# Reading a Helical Surface: A Minibinder on TerB

## The surface under the binder

The target is the tellurite resistance protein TerB from Cyanobacteriota, possibly only one domain of it. The binder, a helical minibinder of 85 residues, covers a largely helical surface. Greasy target residues dominate it: Ile115, Phe116 and Val119 in one stretch, Ala141 to Ala148 in another, and Leu154 and Phe157 near the chain's end. Charged residues, among them Asp137, Glu138 and Lys140, line part of the site. Structures and outcomes alike are computed: they are likely, but no experiment has verified them.

Target sequence: MSIQEQVTSKELFTSEEWQSLQYSPLWVFSAVAGADGEIDEQETHALVKEVEEAPLYKIPLVRDVFASVSIDFNNIMKQYGADSRDVSEGLGDVADILAKKVSTEESKSFKGALIFLGVNIANASGGFLGFGDHMSDEEKAAIGLIAAVLRADLSDFT

Starting binder sequence: KEISRKKEILSIILEFNEDDIKKFFRKNPSFLKPFRDYLREQLPIFEKELDDDDDDDDDDDREFIKKIIKQIRFILKLLDELEEE

In the starting design, binder helices 1 and 3 supply most of the contacts. Each step below is compared with the best design so far.

## The first loop and helix 3

The first step makes p.Arg5His + p.Lys7Ile, and the variant ranks worse, so the starting design stays. Arg5, in the loop before helix 1, packs against target Phe116, while Lys7, in helix 1, only grazes Phe157. In the variant, neither new side chain is placed with confidence. Both mutations remove a long, positively charged chain, which may matter, but the step cannot say which one does the harm.

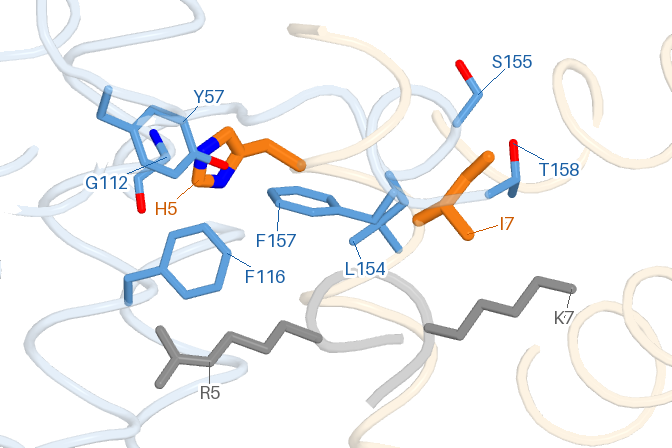
Close-up of p.Arg5His + p.Lys7Ile, laid onto the earlier design's pose, with the old side chains gray, the new ones orange and target residues, including Phe116 and Phe157, blue. Only one of the repeated predictions is pictured each time, with dashes for its possible hydrogen bonds; a bond that most other predictions lack is treated as absent in the text.

The next step, p.Phe35Tyr, leaves predicted binding essentially unchanged and is not carried forward. Phe35, in helix 3, packs on target Gly144 and Ala148; Tyr35 keeps only Ala148. Elsewhere, binder Leu10 loses Thr158. The ring is retained, which probably explains why the added hydroxyl costs so little.

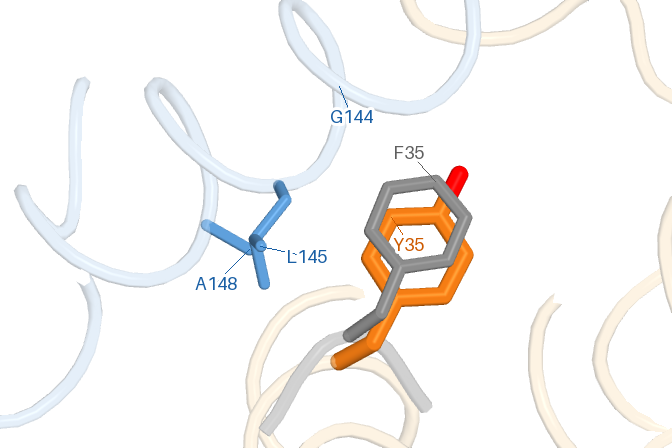
Close-up of p.Phe35Tyr beside target Gly144, Leu145 and Ala148.

With p.Pro34Leu, the design is predicted to bind better and becomes the best design so far. Pro34, in helix 3, lightly touches target Ser88 and Ala148, whereas Leu34 packs on Val149. Binder Glu2 also gains Leu56, though Leu10 loses Thr158. A larger greasy side chain plausibly suits the greasy valine.

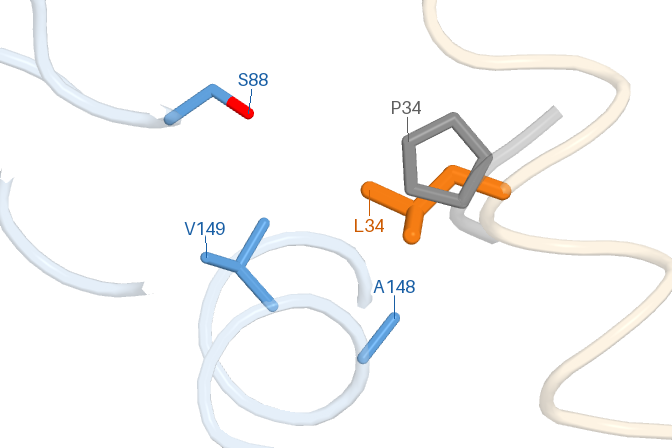
Close-up of p.Pro34Leu with target Ser88, Ala148 and Val149.

A double mutation in helix 3 follows, p.Tyr38Arg + p.Glu49Lys; it ranks worse and is dropped. Tyr38 packs across target Ala147, Ala148, Arg151, Ala152 and Leu154, and its side chain hydrogen-bonds to the backbone of Ala152. Glu49 makes only slight contact with Ser155 and Thr158. Neither replacement settles into a reliable position. Arginine gives up an aromatic ring and brings positive charge towards target Arg151, a likely handicap, but the share due to Lys49 is unknown.

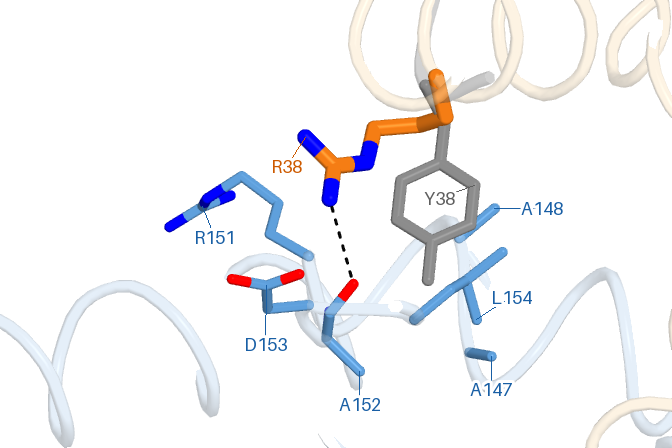
Close-up of p.Tyr38Arg with target residues including Ala148, Arg151, Ala152 and Leu154.

## Helix 2 and the greasy edges

Next comes p.Phe24Gly, for which predicted affinity is about the same; the mutation is not kept. Phe24, in helix 2, packs on target Ala141 and Leu145, and glycine has no side chain to replace those contacts. Other binder residues shift: Ile9 gains Phe116, Phe31 gains Gly144 and Leu34 gains Ala148, while Ile13 loses Gly144. These gains may offset the missing ring.

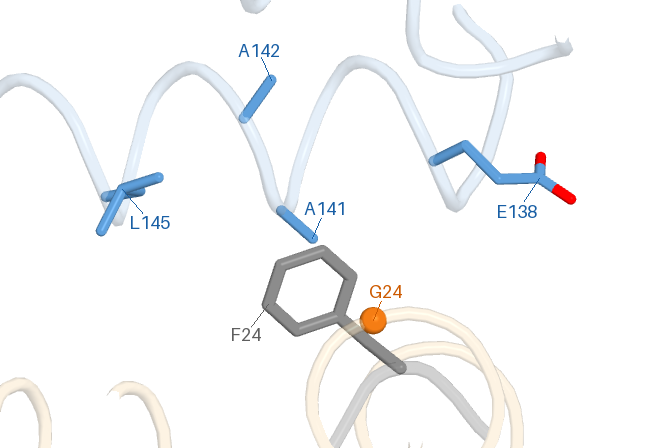
Close-up of p.Phe24Gly near target Glu138, Ala141, Ala142 and Leu145.

The combination p.Leu10Lys + p.Leu34Phe is expected to reduce affinity strongly, so the best design so far stands. Leu10, in helix 1, packs on target Leu154 and Phe157, and Leu34 packs on Val149. The model places neither new side chain confidently. A charged lysine is a poor match for the greasy pair at position 10, which may account for much of the loss, although Phe34 could contribute.

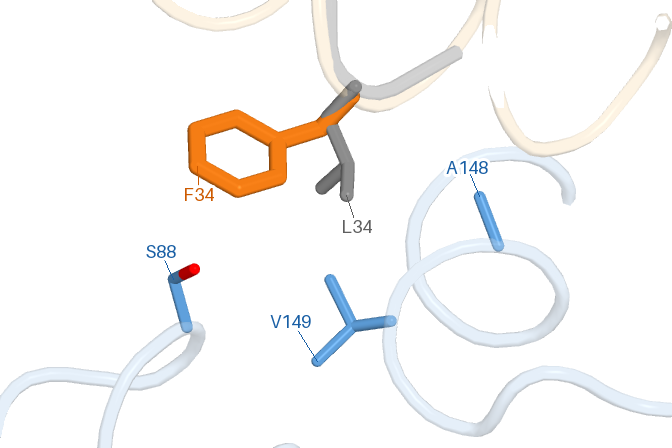
Close-up of p.Leu34Phe, laid onto the earlier design's pose, with target Ser88, Ala148 and Val149.

Position 49 returns in p.Glu49Met, which ranks better and is carried forward as the best design so far. Glu49 barely reaches target Ser155 and Thr158; Met49 packs on Ser155. Binder Ile12 loses Ile143 in exchange. An uncharged, flexible side chain probably fits this edge better than a charged one.

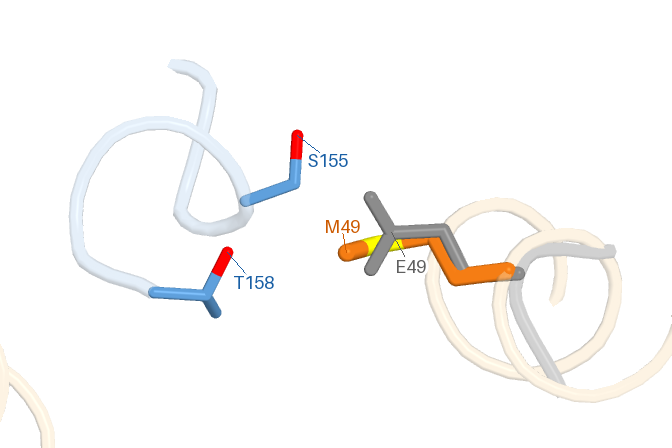
Close-up of p.Glu49Met with target Ser155 and Thr158.

## The two ends of helix 1

In p.Arg5Tyr + p.Phe35Tyr, predicted binding is improved, and the pair enters the best design so far. Arg5 now only skims target Phe116, while Tyr5 packs on Phe131. At position 35, contact moves from Gly144 to Ala148. Binder Glu15 gains a salt bridge with Lys140 and Ile13 gains Ala147, whereas Glu2 loses Leu56, Ile12 loses Val119 and Ile13 loses Ile143. Since p.Phe35Tyr alone made no difference in an earlier background, the aromatic Tyr5 may bring most of the benefit, but this is not isolated.

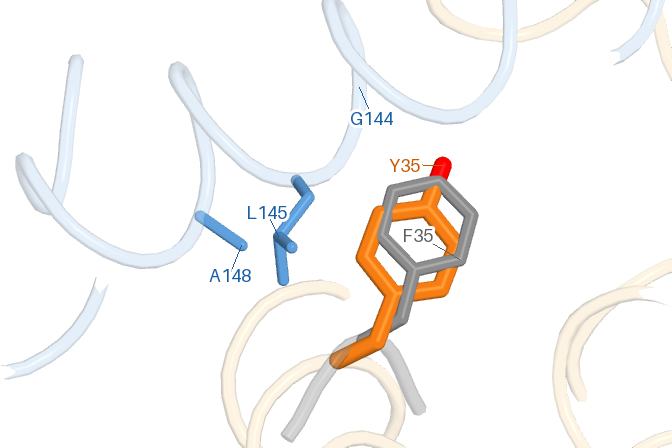
Close-up of p.Phe35Tyr with target Gly144, Leu145 and Ala148.

The step p.Ile12Glu + p.Phe16Ile is also predicted to bind better, and both mutations are retained. Ile12, in helix 1, packs on target Phe131, Met135 and Lys140. Glu12 keeps Met135 and forms a salt bridge with Lys140, despite lying near the like-charged Asp133. In the loop after the helix, Phe16 packs on Ala141, while Ile16 reaches Asp137, Lys140 and Ala141. Lys7 also gains a backbone-to-backbone hydrogen bond with Phe157. Glu15 trades its salt bridge with Lys140 for a hydrogen bond from its backbone, and Ile13 swaps Ala147 and Leu154 for Ile143. Opposite charges at Glu12 and Lys140 offer a likely reason for the gain, though Ile16 may share in it.

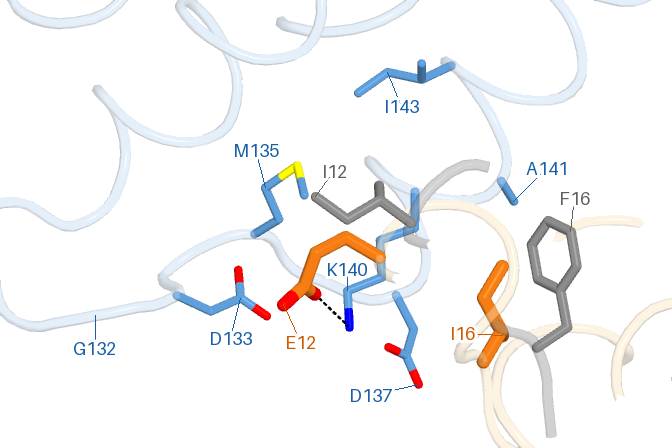
Close-up of p.Ile12Glu + p.Phe16Ile with target residues including Asp133, Met135, Asp137 and Lys140.

## Polar contacts at Glu138, Leu154 and Lys140

Now p.Lys23Arg + p.Gln42Val ranks far worse and is discarded. Lys23, in helix 2, forms a salt bridge with target Glu138. Gln42, in helix 3, packs on Leu154 and hydrogen-bonds through its side chain to that residue's backbone. Both replacements lack a dependable position. Arginine keeps the positive charge but valine cannot make the side-chain hydrogen bond, so Val42 is the likelier culprit, without proof.

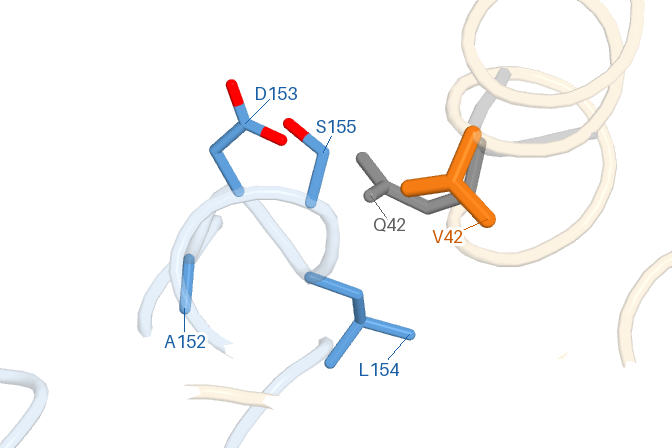
Close-up of p.Gln42Val, laid onto the earlier design's pose, with target Ala152, Asp153, Leu154 and Ser155.

The single mutation p.Glu15Tyr is predicted to bind worse, and Glu15 remains. This loop residue's backbone hydrogen-bonds to target Lys140; Tyr15 merely brushes the lysine. Binder Asp20 also moves away from the like-charged Glu138, which should not hurt. Losing a negative charge beside Lys140 may be part of the cost.

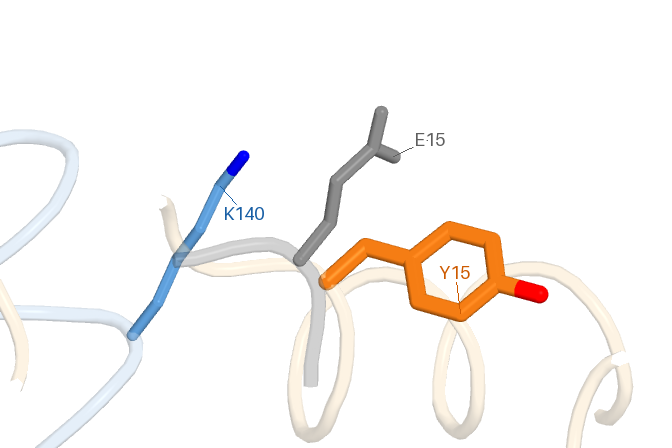
Close-up of p.Glu15Tyr beside target Lys140.

## The Leu154 patch and the binder's first residues

For p.Phe46Tyr, predicted binding is greatly reduced, and the mutation is rejected. Phe46, in helix 3, packs on target Leu154 and Ser155. Tyr46 looks well engaged: its side chain hydrogen-bonds to the backbone of both residues, and it packs on Leu154 and Thr158. Farther away, Lys1 loses salt bridges with Glu50 and Glu53 and a backbone-to-backbone hydrogen bond with Leu56, while Glu2 gains Leu56 and Tyr5 gains Leu56 and Phe116. The local contacts do not explain the result; the lost charge pairs at Lys1 may contribute.

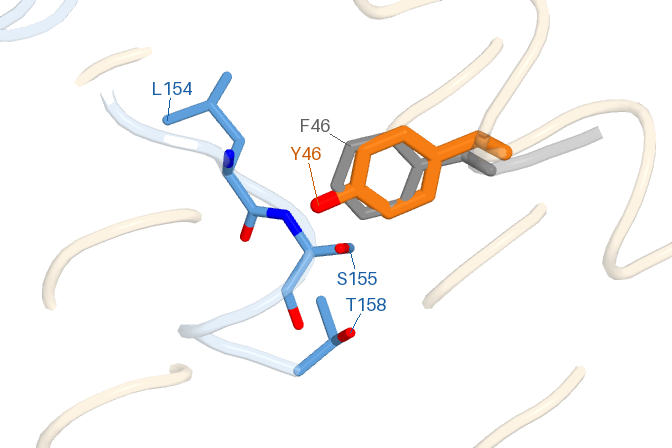
Close-up of p.Phe46Tyr with target Leu154, Ser155 and Thr158.

The pair p.Lys7Leu + p.Lys23Tyr likewise ranks far worse and goes no further. Lys7 packs on target Thr158 and shares a backbone-to-backbone hydrogen bond with Phe157; Leu7 keeps only the packing. Lys23 gives up its salt bridge with Glu138, and Tyr23 finds no lasting contact. Lys1 again loses its links to Glu50, Glu53 and Leu56. Fewer charge pairs are a plausible cause, but the two mutations cannot be separated.

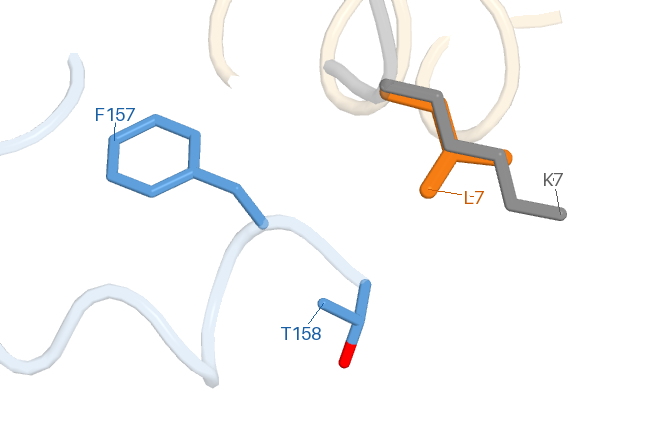
Close-up of p.Lys7Leu with target Phe157 and Thr158.

## The greasy centre

With p.Phe31Leu + p.Leu78Ile, affinity is expected to be enhanced, and this becomes the best design so far. Phe31, in helix 3, packs on target Ser88 and Leu145; Leu31 keeps Leu145 alone, and binder Phe25 now packs there too. Residue 78, in helix 4, has no steady target contact before or after. The smaller Leu31 may suit the aliphatic Leu145, but a contribution from Ile78 cannot be excluded.

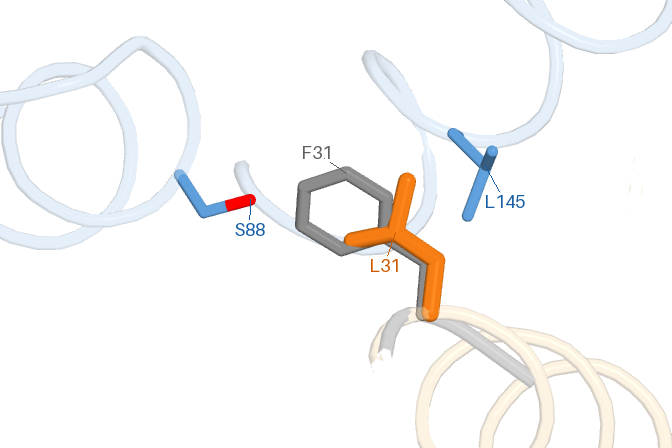
Close-up of p.Phe31Leu with target Ser88 and Leu145.

The following step, p.Ile13Trp + p.Phe24Tyr, is predicted to bind far worse and is set aside. Ile13, in helix 1, packs on target Ile143, but Trp13 holds no steady contact. Phe24 touches Glu138, Ala141 and Leu145; Tyr24 keeps the last two and exchanges Glu138 for Ala142. Lys1 and Tyr5 gain Phe116 and Ile9 gains Ile115, while Tyr5 loses Phe131, Ile9 loses Phe116 and Leu10 loses Leu154. Tryptophan's bulk is a possible cause, though Tyr24 is not cleared.

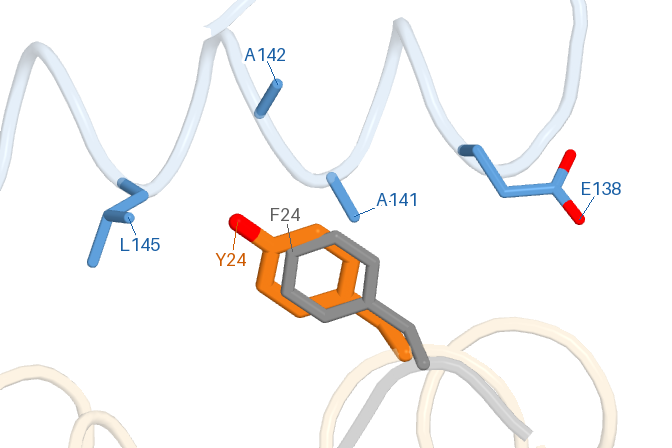
Close-up of p.Phe24Tyr with target Glu138, Ala141, Ala142 and Leu145.

In p.Ile9Val, predicted binding is unchanged, and Ile9 stays. This helix 1 residue packs on target Phe116, Val119 and Phe157; the shorter valine keeps only Phe157. Tyr5 loses Phe131, Lys6 loses Phe157 and Glu12 loses its salt bridge with Lys140. Against that, Lys1 gains a backbone-to-backbone hydrogen bond with Lys58, and Ile3 gains Tyr57 and Ser109. These gains may balance the losses.

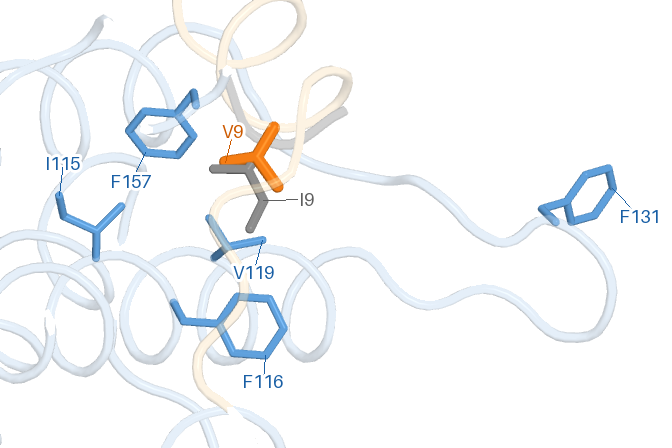
Close-up of p.Ile9Val with target residues including Phe116, Val119 and Phe157.

## The complete interface

The overall best is the design that gained p.Phe31Leu + p.Leu78Ile. It also carries Tyr5, Glu12, Ile16, Leu34, Tyr35 and Met49, and it ranks far better than the starting design, with a confidently predicted interface.

Final binder sequence: KEISYKKEILSEILEINEDDIKKFFRKNPSLLKLYRDYLREQLPIFEKMLDDDDDDDDDDDREFIKKIIKQIRFILKILDELEEE

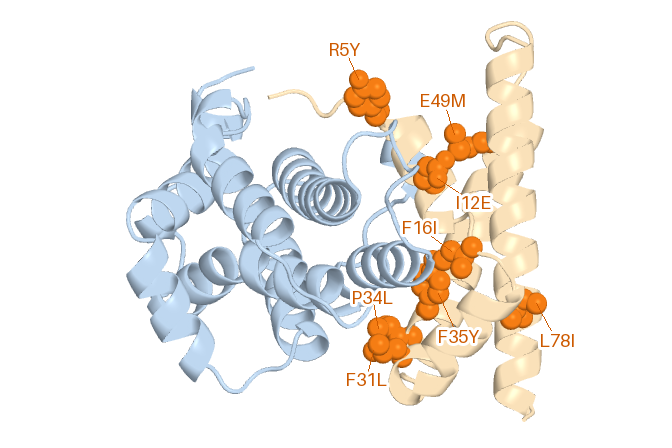
The whole final complex, with the target pale blue, the binder pale orange and the side chains that differ from the start shown as orange spheres.

## What this target wants from a binder

The predictions favor a greasy core with charges placed at its rim. In helix 1, Leu10 faces target Leu154 and Phe157, where lysine appears unsuitable, and Ile13 meets Ile143, where tryptophan is a doubtful choice. Position 9 accepts isoleucine or valine. In helix 3, leucine serves position 31, and Phe46 is clearly preferred to tyrosine, even though the contacts do not show why. Position 35 tolerates phenylalanine or tyrosine, and position 49 favors methionine over glutamate.

At the rim, negative charge suits positions 12 and 15 near target Lys140, while Lys1 pairs with Glu50 and Glu53, and Lys23 with Glu138. Tyr38 and Gln42 join packing to side-chain hydrogen bonds with the target's backbone, so both merit keeping, although their replacements were tried only in pairs. An aromatic Tyr5 looks useful against Phe131, with the same caution. What the predictions advise against is burying charge in the greasy core, or judging a mutation by its local contacts alone.